Side-chain requirements of a minibinder for a Mesorhizobium DNA ligase

The target was an ATP-dependent DNA ligase from an unclassified Mesorhizobium, represented by a sequence that may cover a single domain. The binder was a helical minibinder of 86 residues.

Target sequence: MDIIGVLREAGKPPMVLMADKGRYMGGAFVTFKADKRQALWDRVQGKVGAPPPKGMAKQKAEWLKPGLVGRVKFLKGEETLRHASLKDFREK

Starting design: SEEERERLRYRIIRRIRYIIKKYKNLTRDEIEYLKYILFMLERDDFDEDVAKNVIVFVKELKEKYGSKDFEELYNELKYYLRLLRQ

Modelled complex:
């Protein structure tokens, strides 16, 4: 699944915004330990600067250039990734 | 000490669980963030950067709801951050 944006606002949980083959799938919490979390932010920093995806201009996020993918774990009973957590990430 | 930090960690966990049960007027987003905090604390993944971010959130809860439970949580989290920095 593609990581297309991040939410990193003070006072809110850190999240990644996920898409599958161009379709927005929702957000996932970043639950990594400090070193893996920092590795994620380092990769994100290099990809910040993309325009908002079509239909998402009202969503406030740091939008990412293509190439970052992640694996998520879904929680029971949700249609979206609202309660998912990011389990891993890599560059294509 | 690590023992002191561990005792405080479990105290914070118990307080957050109590708050979730007691306060039925918490918004969905507030409950989700409290559960995120529990997840990070229960795994002992609650480092300095996470603590700083959470303290901002809990300060907002303290100001919004004005209760002793949130004030205590705020104070406990500030102390926990201090112990992490040692």
């Amino acid at each position: 699944m593609d990581i297309i944006g991040v939410l990193r606002e003070a006072g809110k949980p850190p999240m990644v915004l996920m898409a599958d083959k161009g379709r927005y799938m929702g957000g996932a919490f970043v639950t990594f330990k400090a070193d893996k979390r920092q590795a994620l932010w380092d990769r994100v920093q290099g990809k910040v600067g993309a325009p908002p995806p079509k239909g998402m201009a009202k969503q406030k996020a740091e939008w990412l250039k293509p190439g970052l993918v992640g694996r998520v774990k879904f929680l029971k009973g949700e249609e979206t990734l609202r309660h998912a957590s990011l389990k891993d990430f890599r560059e294509k | 000490s690590e023992e002191e930090r561990e005792r405080l960690r479990y105290r914070i966990i118990r307080r957050i669980r109590y708050i979730i049960k007691k306060y039925k007027n918490l918004t969905r987003d507030e409950i989700e963030y409290l559960k995120y905090i529990l997840f990070m604390l229960e795994r002992d993944d609650f480092d300095e950067d996470v603590a700083k971010n959470v303290i901002v959130f809990v300060k907002e809860l303290k100001e919004k709801y004005g209760s002793k439970d949130f004030e205590e949580l705020y104070n406990e989290l500030k102390y926990y951050l201090r112990l992490l920095r040692q």

The site on the target consisted mainly of loops, spanning Glu9 to Pro14, Thr31 to Lys33 and parts of the stretch from Leu75 to His83. A strand contributed Phe29, and Ala34 and Arg37 were helical. The starting design, which served as the first running best, faced this surface with its second and third helices and the loop between them. All structures and binding effects described here were computed, and would have to be confirmed by experiment.

(1) Mutating binder Glu32 to Thr and Asp47 to Asn was predicted to reduce affinity compared with the running best. Glu32, in the second helix, had formed a salt bridge with target Arg82 and a hydrogen bond with target His83, while Asp47, in the loop, had paired with target Arg37. The variant could not be placed reliably on the target. Removing the negative charges probably cost both salt bridges, although the effects of the mutations could not be separated.

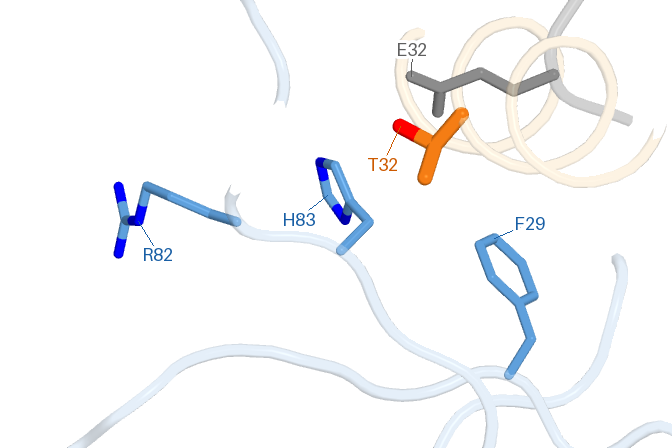
Binder Glu32 to Thr, with the old side chain in gray, the new one in orange, and target Phe29, Arg82 and His83 in blue. Throughout, dashed lines are the polar contacts of just the one model drawn; only those that persist from model to model count as bonds in the text.

(2) Following mutation of Tyr33 to Leu and Val56 to Met, the binder was expected to bind more weakly. Tyr33, in the second helix, had rested against target Gly11, Lys12 and Pro13, and Val56, in the third, against the same glycine. Both replacements were hydrophobic, so altered shape may have mattered, but no dependable binding geometry emerged to show which was responsible.

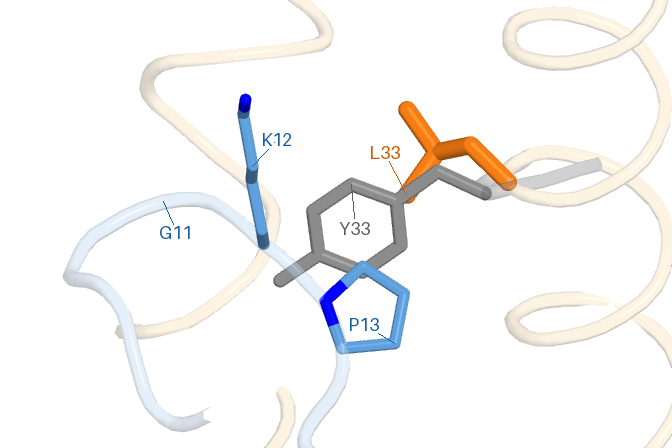
Binder Tyr33 to Leu, beside target Gly11, Lys12 and Pro13.

(3) Introducing Tyr33 to Ser alone made predicted binding weaker. The new contacts were uncertain, but serine, although it retains a hydroxyl, was probably too short to cover target Gly11 to Pro13 as the ring had.

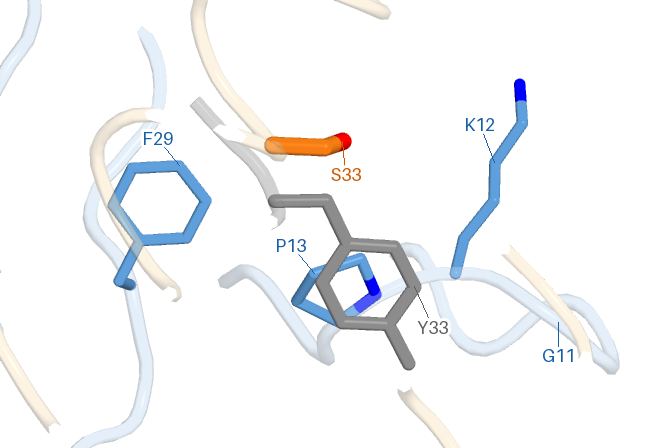
Binder Tyr33 to Ser, with target Gly11, Lys12, Pro13 and Phe29.

(4) Relative to the running best, Asp47 to Ala gave a poorer binder in the predictions. Alanine could not maintain the salt bridge from the binder's loop to target Arg37. Although the variant's placement was unresolved, this single mutation suggested that the carboxylate mattered in itself.

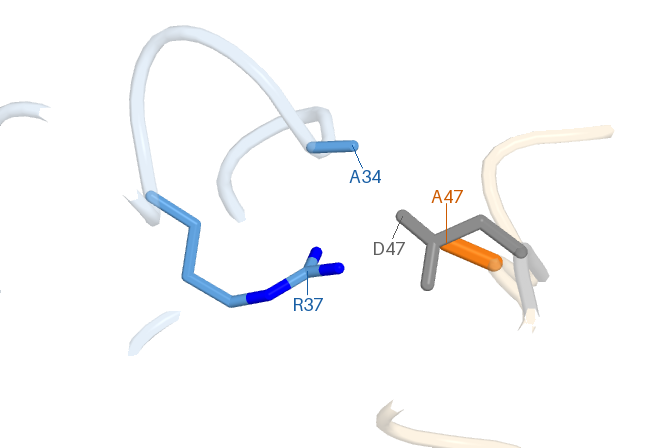
Binder Asp47 to Ala, superimposed on the earlier design's pose, with target Ala34 and Arg37.

(5) The Tyr33 to Met variant was modelled as a weaker binder than the running best. Its contacts could not be assigned. Since a long, flexible side chain had fallen short as well as a small one, the glycine and proline of this target loop seemed to prefer a broad, flat ring.

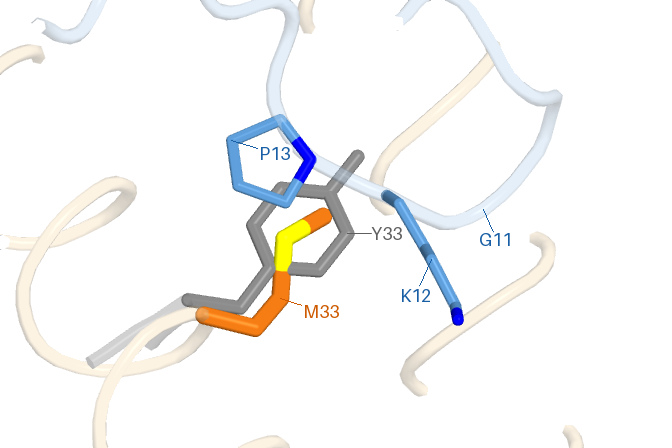
Binder Tyr33 to Met, alongside target Gly11, Lys12 and Pro13.

(6) Changing binder Phe39 to Ser was predicted to lower affinity for the target. Phe39, in the second helix, had lain against target Thr31. The variant had no well-defined position, but a small polar residue would presumably have left the threonine less well covered.

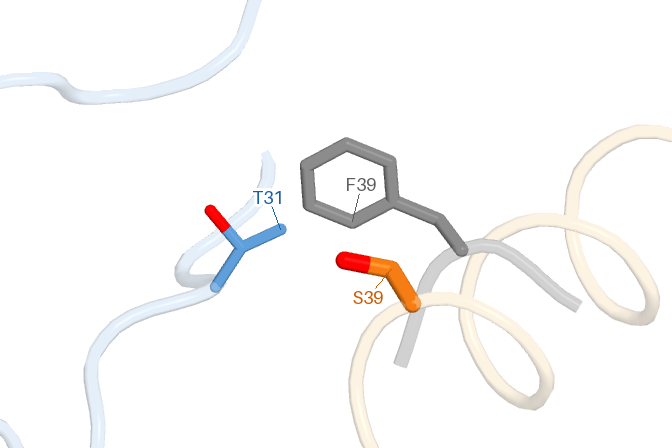
Binder Phe39 to Ser, with target Thr31.

(7) After mutation of Phe39 to Glu, the binder was again computed to bind more weakly than the running best. Its arrangement on the target also remained uncertain. Glutamate offered more length than serine but put a charge where the ring had met target Thr31, and together the results pointed to a need for nonpolar bulk.

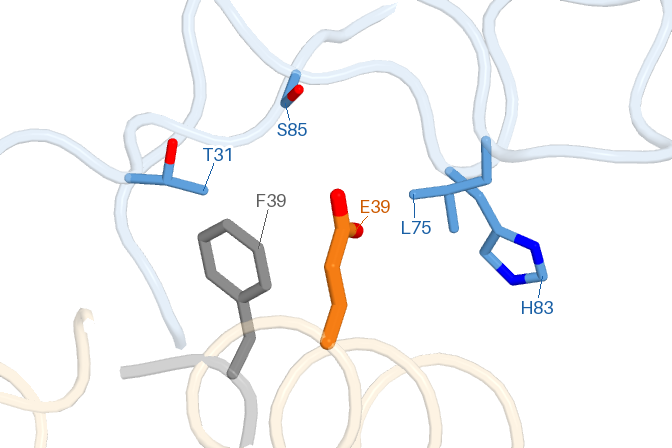
Binder Phe39 to Glu, with target Thr31, Leu75, His83 and Ser85.

(8) Adding Asp45 to Lys to the binder was expected to make binding tighter. The aspartate, in the loop, had leaned on target Lys33. Lysine kept that contact and formed a hydrogen bond to the backbone of target Thr31, while binder Arg43 lost its own bond to that backbone. Lysine's reach and ability to donate hydrogen bonds may have outweighed the nearby like charge. This design became the running best.

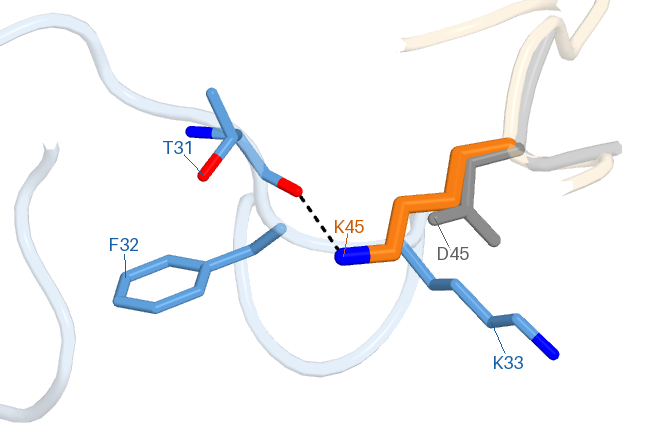
Binder Asp45 to Lys, with target Thr31, Phe32 and Lys33.

(9) Against the new running best, Arg28 to Tyr combined with Met40 to Thr produced a far poorer predicted binder. Both positions lay in the second helix, where Arg28 had only grazed target Arg82 and Met40 had pressed against target Thr31. Shortening the methionine was a plausible cause, but the mutations were not tested separately and the variant yielded no trustworthy complex.

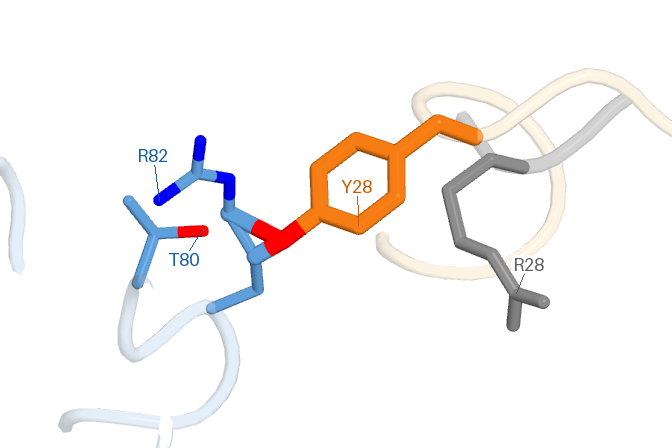
Binder Arg28 to Tyr, with target Thr80 and Arg82.

(10) The Asn53 to Gln variant was computed to be a much weaker binder than the running best. Asn53, in the third helix, had hydrogen-bonded to the backbone of target Gly11 and Lys12, whereas glutamine merely brushed target Ala10 and Gly11. Binder Val56 and Phe57 lost their packing against that glycine, although binder Phe39 gained contact with target Leu75. The extra methylene apparently pushed the amide out of register with the backbone.

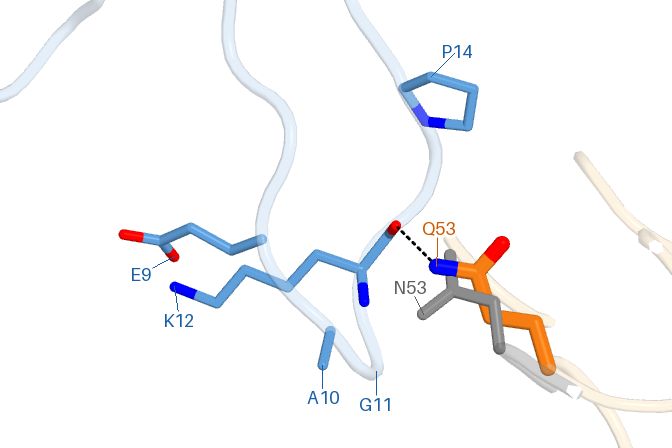
Binder Asn53 to Gln, with target Glu9, Ala10, Gly11, Lys12 and Pro14.

(11) Mutating binder Asp49 to Glu was predicted to leave affinity about the same. The longer side chain turned a marginal contact between the third helix and target Arg37 into a salt bridge, and binder Phe39 gained contact with target Leu75. These added contacts did not explain the unchanged outcome, and the mutation was not retained.

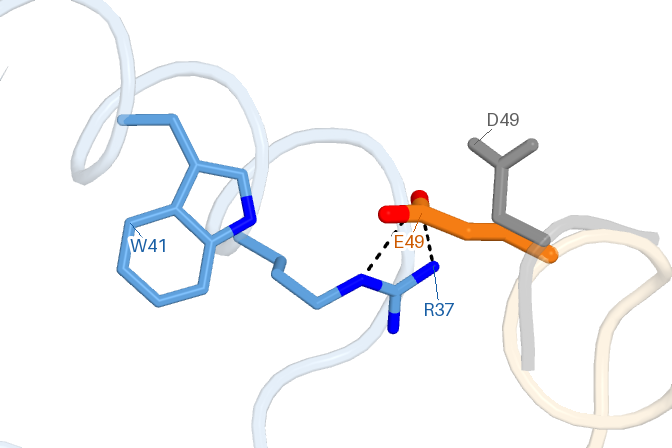
Binder Asp49 to Glu, with target Arg37 and Trp41.

(12) Following mutation of Asn53 to Tyr, the binder was modelled as binding far more weakly. The backbone hydrogen bonds gave way to a glancing contact with target Gly11. Binder Tyr36 also lost contact with target Pro14, while binder Lys35 met target Glu78. Like glutamine, tyrosine was probably too large for a position that depended on exact hydrogen-bond geometry.

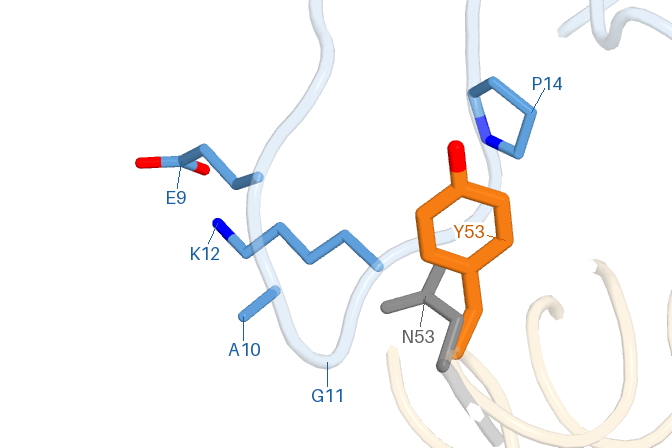
Binder Asn53 to Tyr, with target Glu9, Ala10, Gly11, Lys12 and Pro14.

(13) Introducing Tyr36 to Lys was expected to weaken binding greatly. From the binder's second helix, Tyr36 had spanned target Pro13, Pro14, Phe29 and Thr31. The lysine's contacts could not be established, but burying a charge against this largely nonpolar patch would probably have been costly.

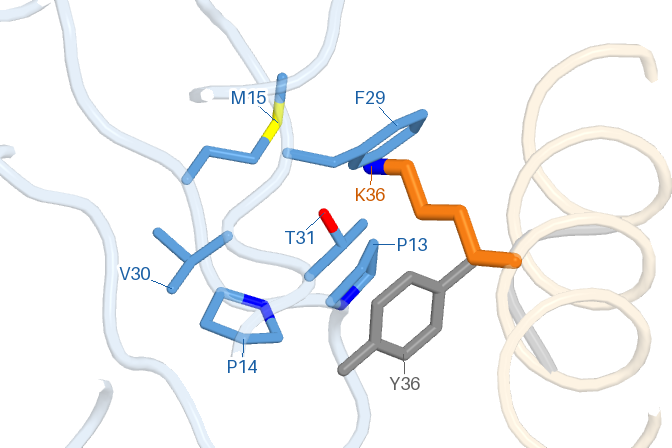
Binder Tyr36 to Lys, overlaid on the earlier design's pose, with target Pro13, Pro14, Met15, Phe29, Val30 and Thr31.

(14) Relative to the running best, Tyr36 to Ile together with Val50 to Ile gave a better predicted binder. Ile36 kept contact with target Phe29 and Thr31 but relinquished the prolines. In the third helix, Ile50 settled against target Arg37, which valine had scarcely reached. Binder Glu32 gained packing against target Phe29 and a hydrogen bond to the backbone of target Arg82, and binder Lys35 bonded to target Thr80, while binder Tyr33 lost contact with target Gly11. A more compact residue 36 may have let the helix seat differently while a larger residue 50 added packing, but neither could be credited alone. Both joined Lys45 in the running best.

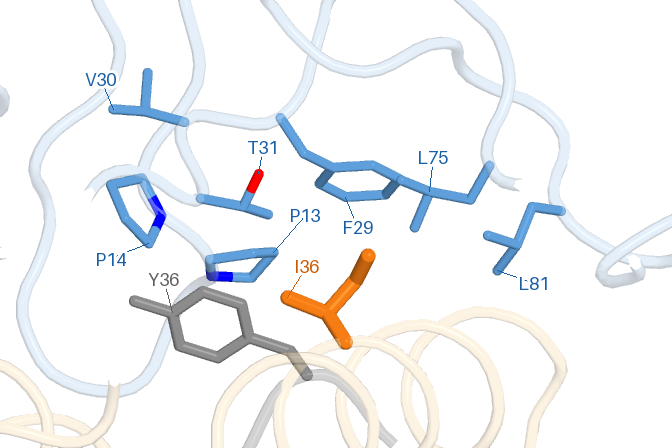
Binder Tyr36 to Ile, with target Pro13, Pro14, Phe29, Val30, Thr31, Leu75 and Leu81.

(15) The Ile36 to Val variant was, by prediction, a far weaker binder than the running best. Valine retained target Thr31 and touched target Pro13, but no longer reached target Phe29. As the side chain was only one carbon smaller, the large effect suggested that contact with this ring was important.

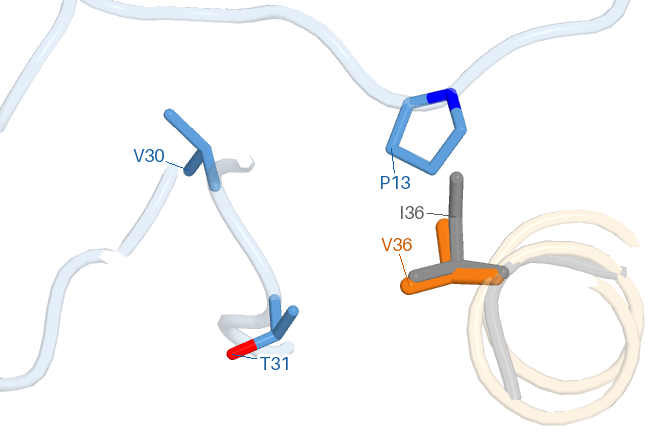
Binder Ile36 to Val, with the old binder superimposed on the new pose, beside target Pro13, Val30 and Thr31.

(16) Changing binder Ile36 to Met was predicted to reduce affinity sharply. No reliable placement showed what became of the contacts with target Phe29 and Thr31. Methionine had ample length and nonpolar character, so it may have lacked the firm shape supplied by isoleucine's branch or tyrosine's ring.

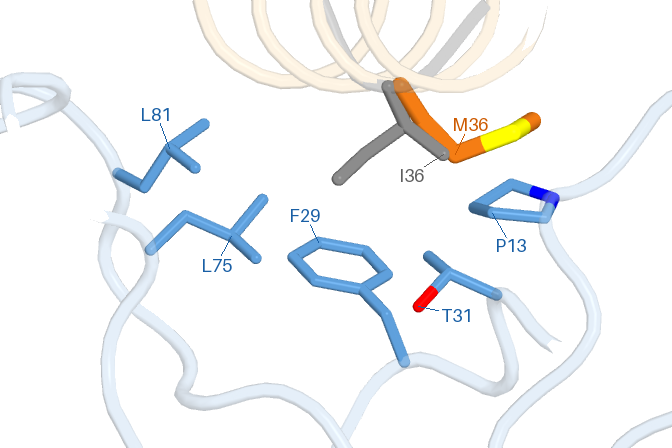
Binder Ile36 to Met, overlaid on the earlier design's pose, with target Pro13, Phe29, Thr31, Leu75 and Leu81.

(17) Following mutation of Arg43 to Lys, the binder was computed to bind more strongly. At this position in the second helix, neither side chain made persistent contact with the target, so the contacts offered no explanation. The mutation was retained.

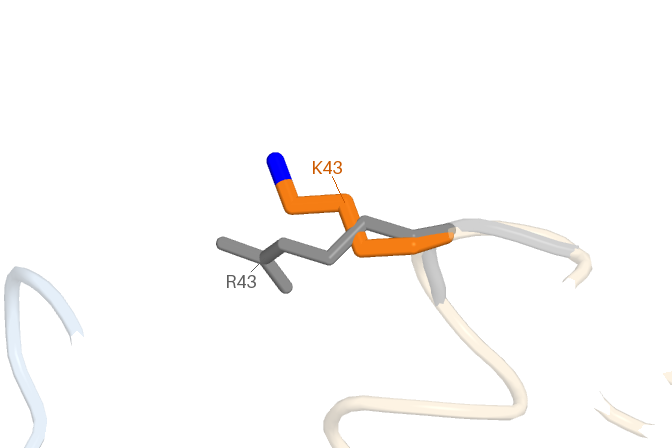
Binder Arg43 to Lys, with no target residue near enough to be drawn.

Design 17 was the best overall. It carried Tyr36 to Ile, Arg43 to Lys, Asp45 to Lys and Val50 to Ile, had a confidently modelled interface, and was predicted to bind far better than the starting design.

Final design: SEEERERLRYRIIRRIRYIIKKYKNLTRDEIEYLKIILFMLEKDKFDEDIAKNVIVFVKELKEKYGSKDFEELYNELKYYLRLLRQ

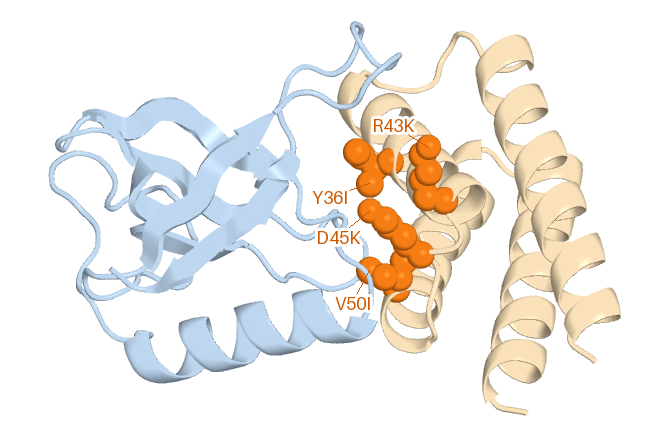
The whole final complex, with the target in pale blue, the binder in pale orange and the side chains that differ from the start as orange spheres.

Taken together, the predictions favored a nonpolar centre flanked by well-placed polar groups. At the centre, they favored isoleucine at binder position 36 against target Phe29 and Thr31, in combination with isoleucine at position 50 against target Arg37, while binder Phe39 and Met40 also covered the threonine. The target loop from Ala10 to Pro13 was best served by binder Tyr33 and the short amide of Asn53, with Val56 and Phe57 alongside. The preferred design also set acidic binder residues 29 and 32 opposite target Arg82, binder Asp47 opposite target Arg37, and binder Lys45 within reach of the backbone of target Thr31. Lysine was favored at binder position 43 for no evident structural reason, and an additional salt bridge from position 49 brought no clear gain. Within the binder, the predictions argued against removing the charge at 47, replacing the rings at 33 and 39 and, most strongly among single mutations, enlarging Asn53 or placing a charged, undersized or flexible side chain at 36.